Engineer: The target is a MerR family transcriptional regulator from Sphingobacteriaceae.

Target sequence: MATKQLITITDFCGYHQIDHTFITSLHEAGLVKVTKVDQQTFIPQTELQKLERMIRLHHELEINLAGIEAIGHLLDRVESLNEDIRTMRNKLNFYESDK

Starting minibinder: MSKLSEKEKARILRELIDEAIDRALDRMRRIAEDSDDDDDEEEKLRSILIGTILYLISKILYFAGDGGNPPEKIFKFLDILFN

The predicted pose of the binder on its target:
Amino acid sequence: MATKQLITITDFCGYHQIDHTFITSLHEAGLVKVTKVDQQTFIPQTELQKLERMIRLHHELEINLAGIEAIGHLLDRVESLNEDIRTMRNKLNFYESDK
Amino acid sequence: MSKLSEKEKARILRELIDEAIDRALDRMRRIAEDSDDDDDEEEKLRSILIGTILYLISKILYFAGDGGNPPEKIFKFLDILFN
């Protein structure tokens, strides 16, 4: 019983009331991973938060695919930068705010 | 206004992000080398991070959105990214 919770692309699009082609475009750009099971395509649970964020950016801010790709890159760089800041703070002996 | 392909827009945005983050990191390293005041240093580092993120939000909205940067869009952008 180790099956992860999966949702089909069709169910996800129905739930969020979005076009399947948008998800397909994200996948072709490498921005979301999908899983094939028995020739059906599913969105892994680990991708849902990221995918929902991309949908909000597109829907609420009218950001196109190029912008969503750029935002994903920005978030990756910010994560790395935060790690670098933590390293700099450890070098300076002070680690006082939440971690 | 020139018409850029989606691929060219993505490349330009990626390059802008990398340049801004690299400059921010260089500034942060210099502050870490020069500062002995922990409170002042932390405030400077966070200010650089926030300023860099706001700069990049503005560029992303300009190139990949409708070209406007009203405060409501900037706040919504931050809400989506960090909540």

Analyst: All structures and binding effects here are computed predictions, not measurements.

Engineer: The first step mutates the binder's first helix: Glu6 to Lys, Lys9 to Arg and Leu13 to Met. Glu6 hydrogen-bonds to target Asn64, Lys9 grazes it, and Leu13 rests against target Ala70. What happens?

Analyst: The variant is predicted to bind much more weakly. Met13 still meets Ala70, but Lys6 and binder Ala64 both lack the earlier bonds to Asn64, and Arg9 finds no lasting partner. Releasing that target loop may be the cost.

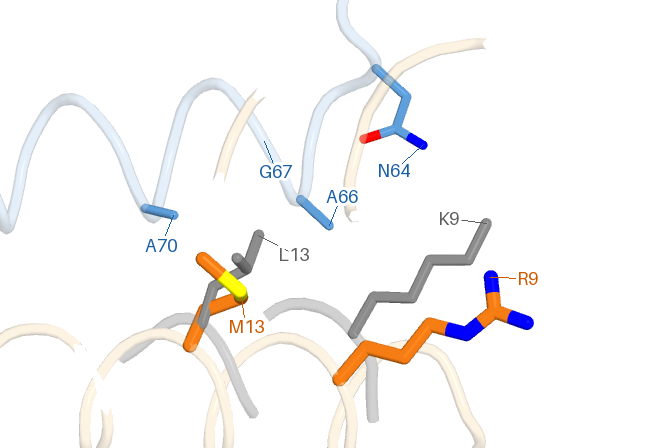
Leu13 to Met and Lys9 to Arg near target Asn64 and Ala70, with old side chains gray, new ones orange and target residues blue. The close-ups each come from a single predicted structure, whose polar contacts are dashed; the description keeps to bonds found in a majority of the models.

Engineer: What about Leu49 to Ala, Ile60 to Ala and Ala64 to Asp in helix 2? The originals contact target Leu81, Ile71 and, backbone to backbone, Asn64, respectively.

Analyst: That is predicted to be severely damaging, and no reliable complex emerges. Shrinking two hydrophobic side chains probably leaves gaps, though the added charge could also matter.

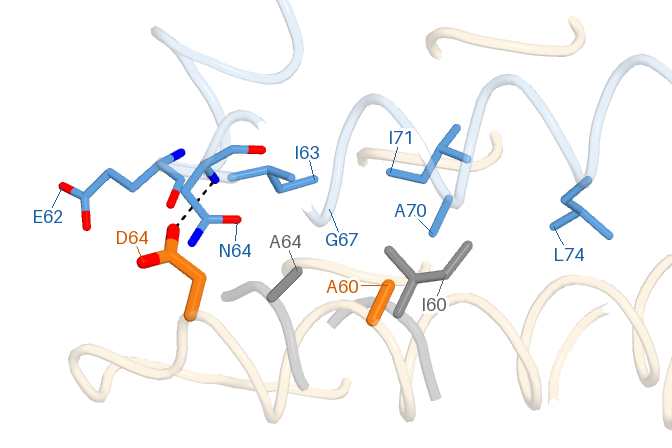
Ala64 to Asp and Ile60 to Ala beside target Asn64 and Ile71.

Engineer: Next come Leu25 to Arg in helix 1, Leu45 to Met in helix 2 and Leu81 to Thr in the tail. Leu25 lies against target Leu81 and Asp84, Leu45 brushes target Ile85, and the binder's Leu81 meets target Leu75.

Analyst: This outperforms the start in silico and becomes the current lead. Arg25 keeps its packing and adds a salt bridge to Asp84, Met45 reaches target Ile85 and Met88, and Thr81 adds target Arg53 and Leu57. Arginine plausibly suits a mixed greasy and acidic patch, but no mutation is isolated.

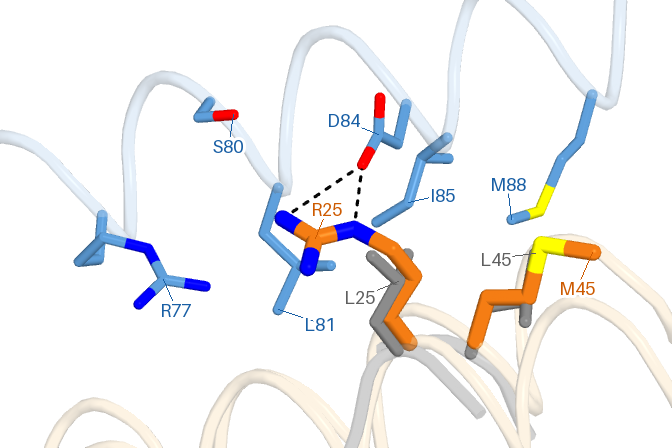
Leu25 to Arg and Leu45 to Met near target Asp84, Ile85 and Met88.

Engineer: And Glu6 to Lys, Asp66 to Trp and Phe77 to Leu on that lead? Glu6 bonds to target Asn64, loop residue Asp66 sits near target Glu62's like charge, and Phe77 in helix 3 covers target Leu61, Ile63 and Ile71.

Analyst: It underperforms in silico. Trp66 settles on nothing and Leu77 misses Ile63. Both Asn64 bonds vanish again, casting suspicion on Lys6.

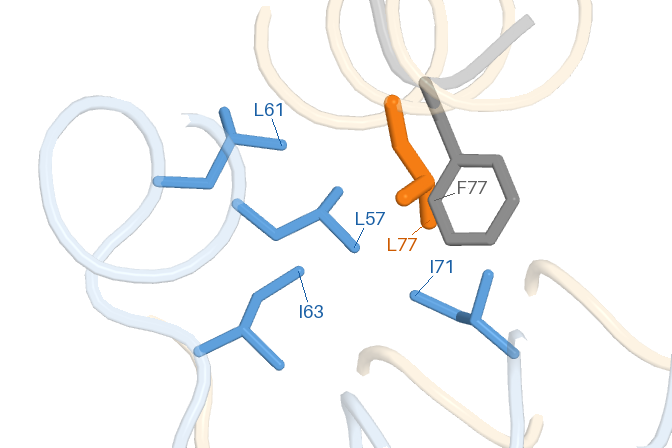
Phe77 to Leu beside target Leu61, Ile63 and Ile71.

Engineer: Take Ile21 to Val, Arg25 to Lys and Glu41 to Ala. Ile21 in helix 1 touches target Arg77 and Leu81, Arg25 pairs with target Asp84, and Glu41 in helix 2 skims target Leu92.

Analyst: These are predicted to be tolerated, without gain, so the lead stays. Val21 keeps both partners and Lys25 keeps the salt bridge, suggesting either positive side chain serves. Ala41 gives up only a marginal contact.

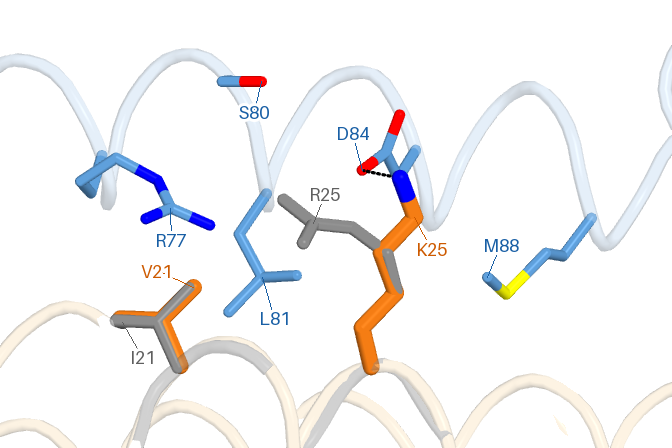
Arg25 to Lys and Ile21 to Val near target Arg77, Leu81 and Asp84.

Engineer: How about Arg25 to Gln, Leu49 to Gly and Gly65 to Lys? Arg25 has that salt bridge, Leu49 leans on target Leu81, and Gly65, in a loop, lightly touches target Glu62 and Ile63.

Analyst: Predicted binding is far weaker, with no trustworthy placement. Glutamine lacks the charge for Asp84, while glycine removes packing and can destabilize a helix.

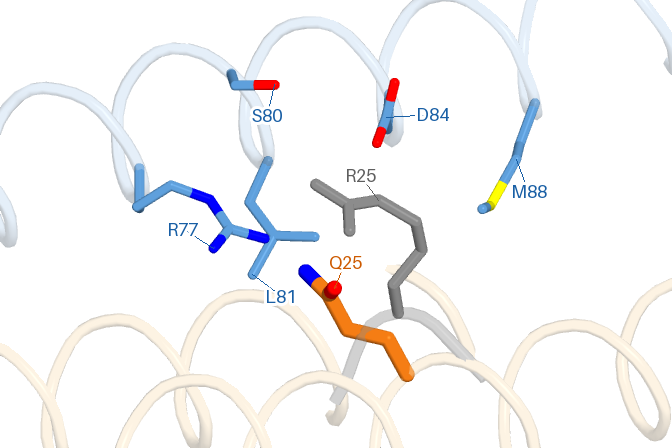
Arg25 to Gln near target Leu81 and Asp84, with the variant overlaid on the earlier design's pose.

Engineer: Now Arg14 to Lys and Ile17 to Phe in helix 1, with Ile53 to Met in helix 2. Arg14 hydrogen-bonds to target His73, Ile17 nestles among target Ala70, His73, Leu74 and Arg77, and Ile53 meets target Val78.

Analyst: The set underperforms badly in silico, leaving the binding geometry uncertain. A phenyl ring may not fit Ile17's enclosed site.

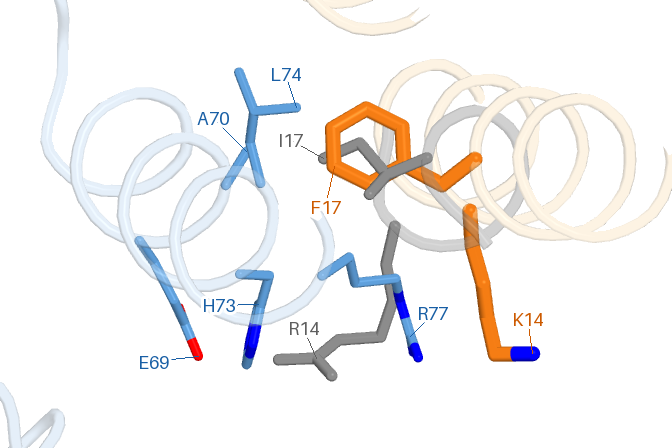
Ile17 to Phe and Arg14 to Lys around target Ala70, His73 and Leu74.

Engineer: What of Ile17 to Met at the same site, with Ala64 to Gly and Phe82 to Asp? Ala64 bonds to target Asn64's backbone, and Phe82 in the tail covers target Leu75.

Analyst: Heavy damage is predicted, without a credible complex. Methionine may fill the site differently from branched isoleucine, glycine may loosen the helix end, and aspartate poorly matches a leucine surface.

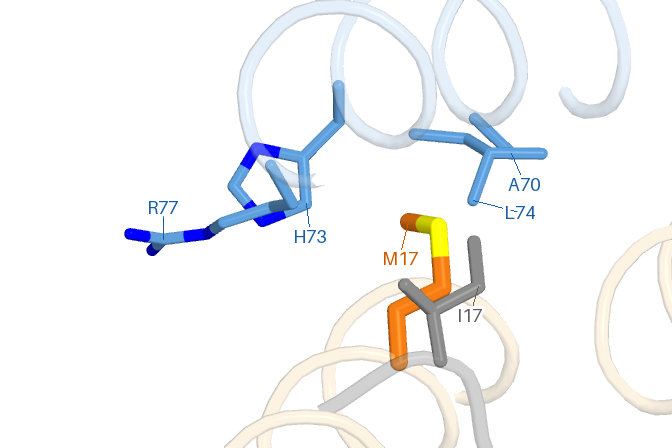
Ile17 to Met among target Ala70, His73, Leu74 and Arg77.

Engineer: Consider Asp18 to Tyr, Gly65 to Tyr and Lys76 to Phe. Asp18 in helix 1 bonds to target His73 and Arg77, Gly65 borders target Glu62, and Lys76 in helix 3 pairs with target Glu60.

Analyst: Binding is predicted to be much weaker, and the placement is unresolved. Aromatic rings cannot replace either salt bridge, and tyrosine may crowd the glycine loop.

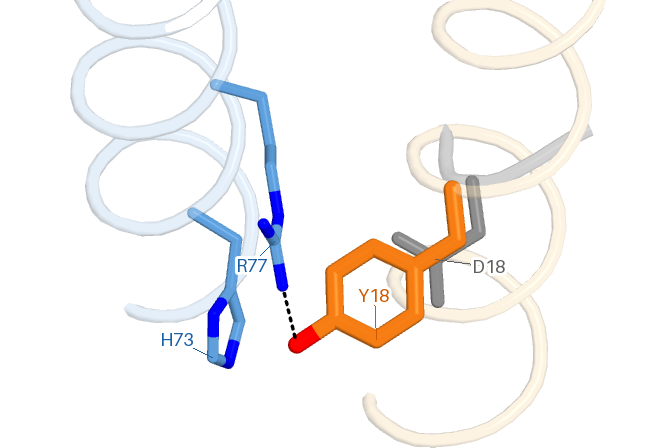
Asp18 to Tyr beside target His73 and Arg77.

Engineer: Then there are Arg14 to His, Lys76 to Asn and Thr81 to Trp. On the target, Arg14 holds His73, Lys76 holds Glu60, and Thr81 touches Arg53, Leu57 and Leu75.

Analyst: This underperforms the lead in silico. His14 moves its hydrogen bond to target Glu69, Asn76 loses the salt bridge, and Trp81 adds a backbone bond to Arg53. Binder Phe77 slips off target Leu61 and Ile63, so the losses may outweigh the gains.

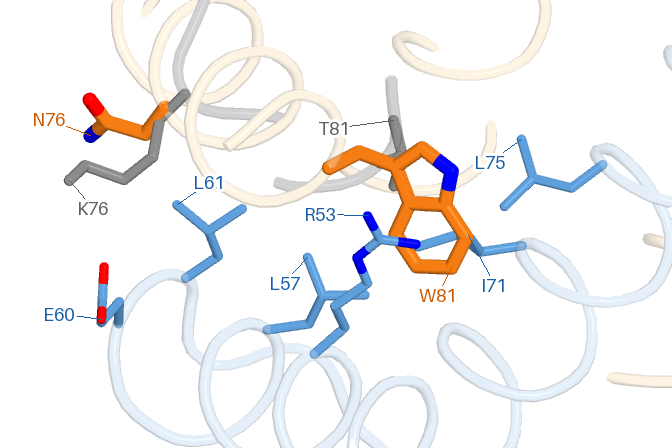
Thr81 to Trp and Lys76 to Asn near target Arg53, Glu60 and Leu75.

Engineer: And Ile17 to Tyr, Glu41 to Ile and Ile53 to Arg? Ile17 fills the site by target Leu74, Glu41 grazes target Leu92, and Ile53 contacts target Val78.

Analyst: The combination is predicted to be very damaging, yielding no dependable arrangement. Tyrosine may be too bulky, and arginine puts a charge where hydrophobic packing was.

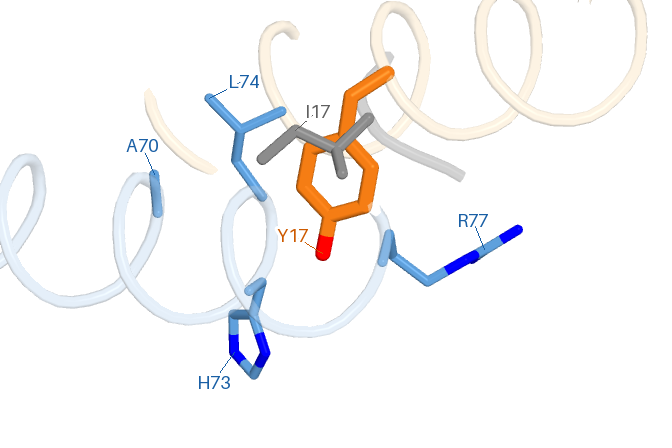
Ile17 to Tyr among target Ala70, His73, Leu74 and Arg77.

Engineer: What about Ala10 to Phe and Met28 to Leu in helix 1, plus Phe77 to Met? On the target, Ala10 touches Ala66, Met28 spans Leu81, Ile85 and Met88, and Phe77 covers Leu61, Ile63 and Ile71.

Analyst: Predicted binding is essentially unchanged, and the lead stays. Phe10 shifts to target Glu69 and Ala70, Leu28 drops Met88, and Met77 lies on target Arg56, Leu57 and Leu61. These sites seem adaptable.

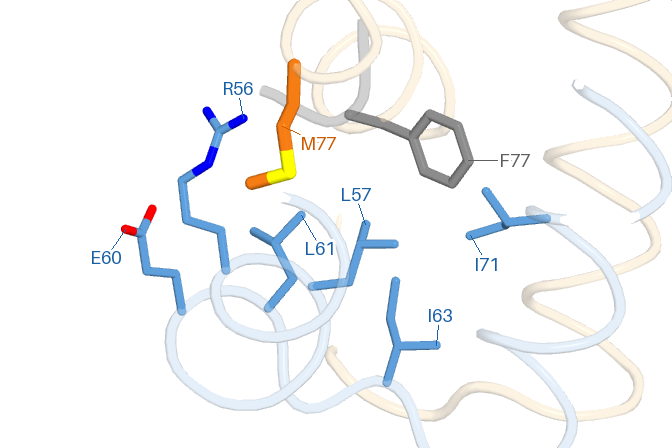
Phe77 to Met near target Arg56, Leu57 and Leu61.

Engineer: Next are Lys9 to Gln, Lys76 to Arg and Phe77 to Gln. Lys9 has no stable partner here, Lys76 pairs with target Glu60, and Phe77 sits on the patch around target Leu61.

Analyst: This is predicted to bind more tightly and becomes the current lead. Gln9 hydrogen-bonds to target Asn64, and Gln77 to target Arg56 while still touching Leu61. Arg76 makes no lasting contact, so the Glu60 bridge appears dispensable. The new amide bonds may explain the gain, though credit cannot be divided.

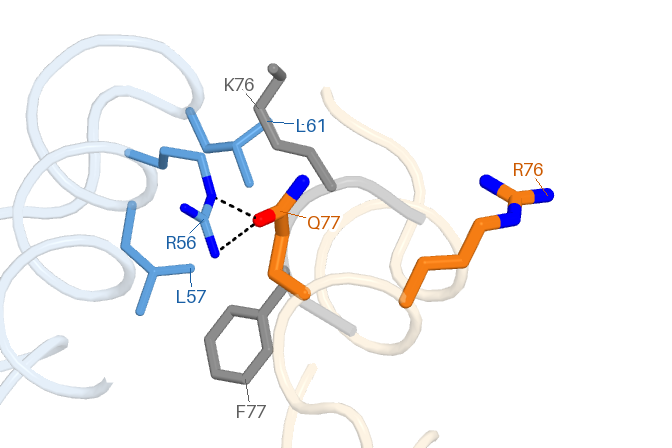
Phe77 to Gln and Lys76 to Arg near target Arg56 and Leu61, with the old binder overlaid on the new pose.

Engineer: From there, how do Leu13 to Met, Glu33 to Gln and Ile74 to Asn fare? Leu13 meets target Ala70, Glu33 in helix 1 has no steady partner, and Ile74 in helix 3 rests on target Leu61.

Analyst: They underperform sharply in silico. Met13 adds target Ala66 and Gly67, and Gln33 stays unengaged, but Asn74 and binder Asn69 both lose Leu61. Uncovering that leucine is a plausible cause, although Met13 also featured in an earlier large drop.

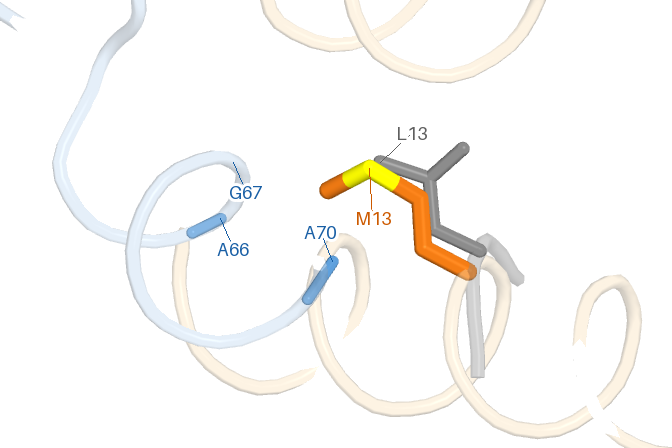
Leu13 to Met beside target Ala66, Gly67 and Ala70.

Engineer: And Arg14 to Lys, with Ile57 to Val and Ile60 to Val in helix 2? On the target, Arg14 bonds to His73, Ile57 brushes Leu74, and Ile60 covers Gly67, Ala70 and Ile71.

Analyst: Weaker binding is predicted. Lys14 trades the His73 bond for a salt bridge to target Glu69, Val57 still only brushes Leu74, and Val60 loses Ala70. The longer originals may fit better.

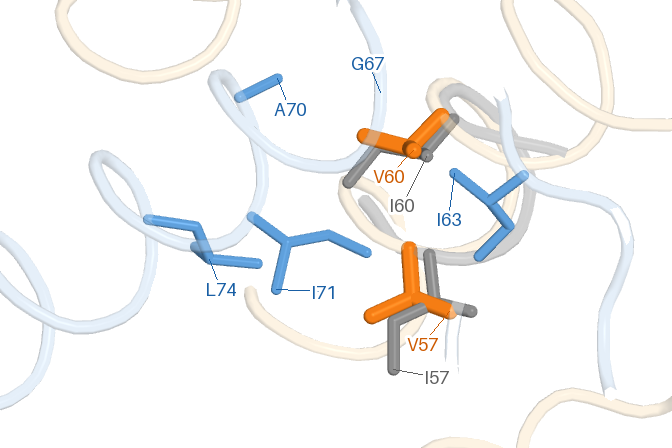
Ile60 to Val and Ile57 to Val near target Ala70, Ile71 and Leu74.

Engineer: What about Glu33 to Ala, Ser35 to Thr and Gln77 to Thr? Glu33 and loop residue Ser35 lack steady contacts, while Gln77 engages target Arg56 and Leu61.

Analyst: That is predicted to be damaging. Ala33 and Thr35 remain unengaged, and Thr77 only grazes Arg56, probably too short to replace glutamine.

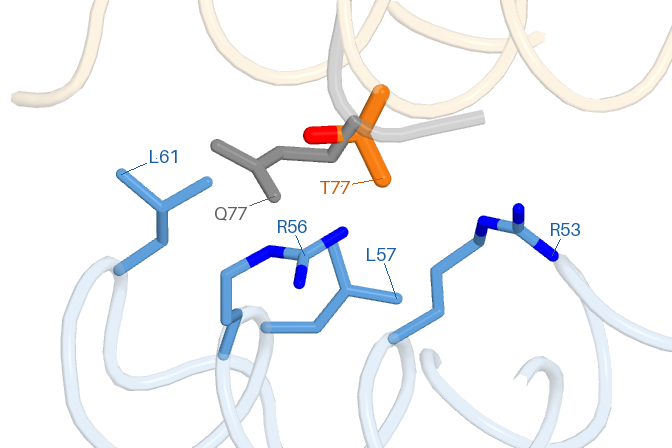
Gln77 to Thr near target Arg56 and Leu61.

Engineer: Which design comes out best, and what does this target want?

Analyst: The best carries Lys9 to Gln, Leu25 to Arg, Leu45 to Met, Lys76 to Arg, Phe77 to Gln and Leu81 to Thr. It is predicted to bind far more tightly than the start.

Final sequence: MSKLSEKEQARILRELIDEAIDRARDRMRRIAEDSDDDDDEEEKMRSILIGTILYLISKILYFAGDGGNPPEKIFRQLDITFN

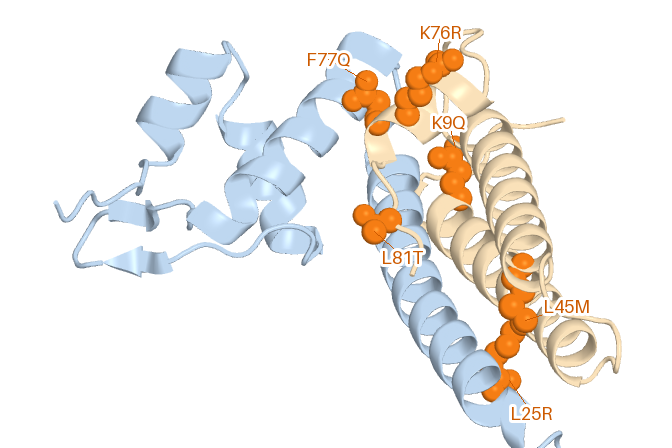
The whole final complex, with the target pale blue, the binder pale orange and side chains that differ from the start as orange spheres.

Analyst: The predictions favor aliphatic binder residues at 13, 17, 49, 53 and 60 along the target helix from Ala70 to Leu81, with Ile74 covering target Leu61. Around that core, they favor Glu6, Gln9 and the Ala64 backbone at target Asn64, Arg14 and Asp18 at target His73, and Asp18 and Asp22 at target Arg77. Position 25 suits a positive charge facing target Asp84, and position 77 a glutamine reaching target Arg56.

Since mutations come in groups, individual preferences are inferences. The predictions argue against lysine at 6, methionine at 13 or 17, aromatics at 17, bulk at 65, and shrinking or charging the hydrophobic core.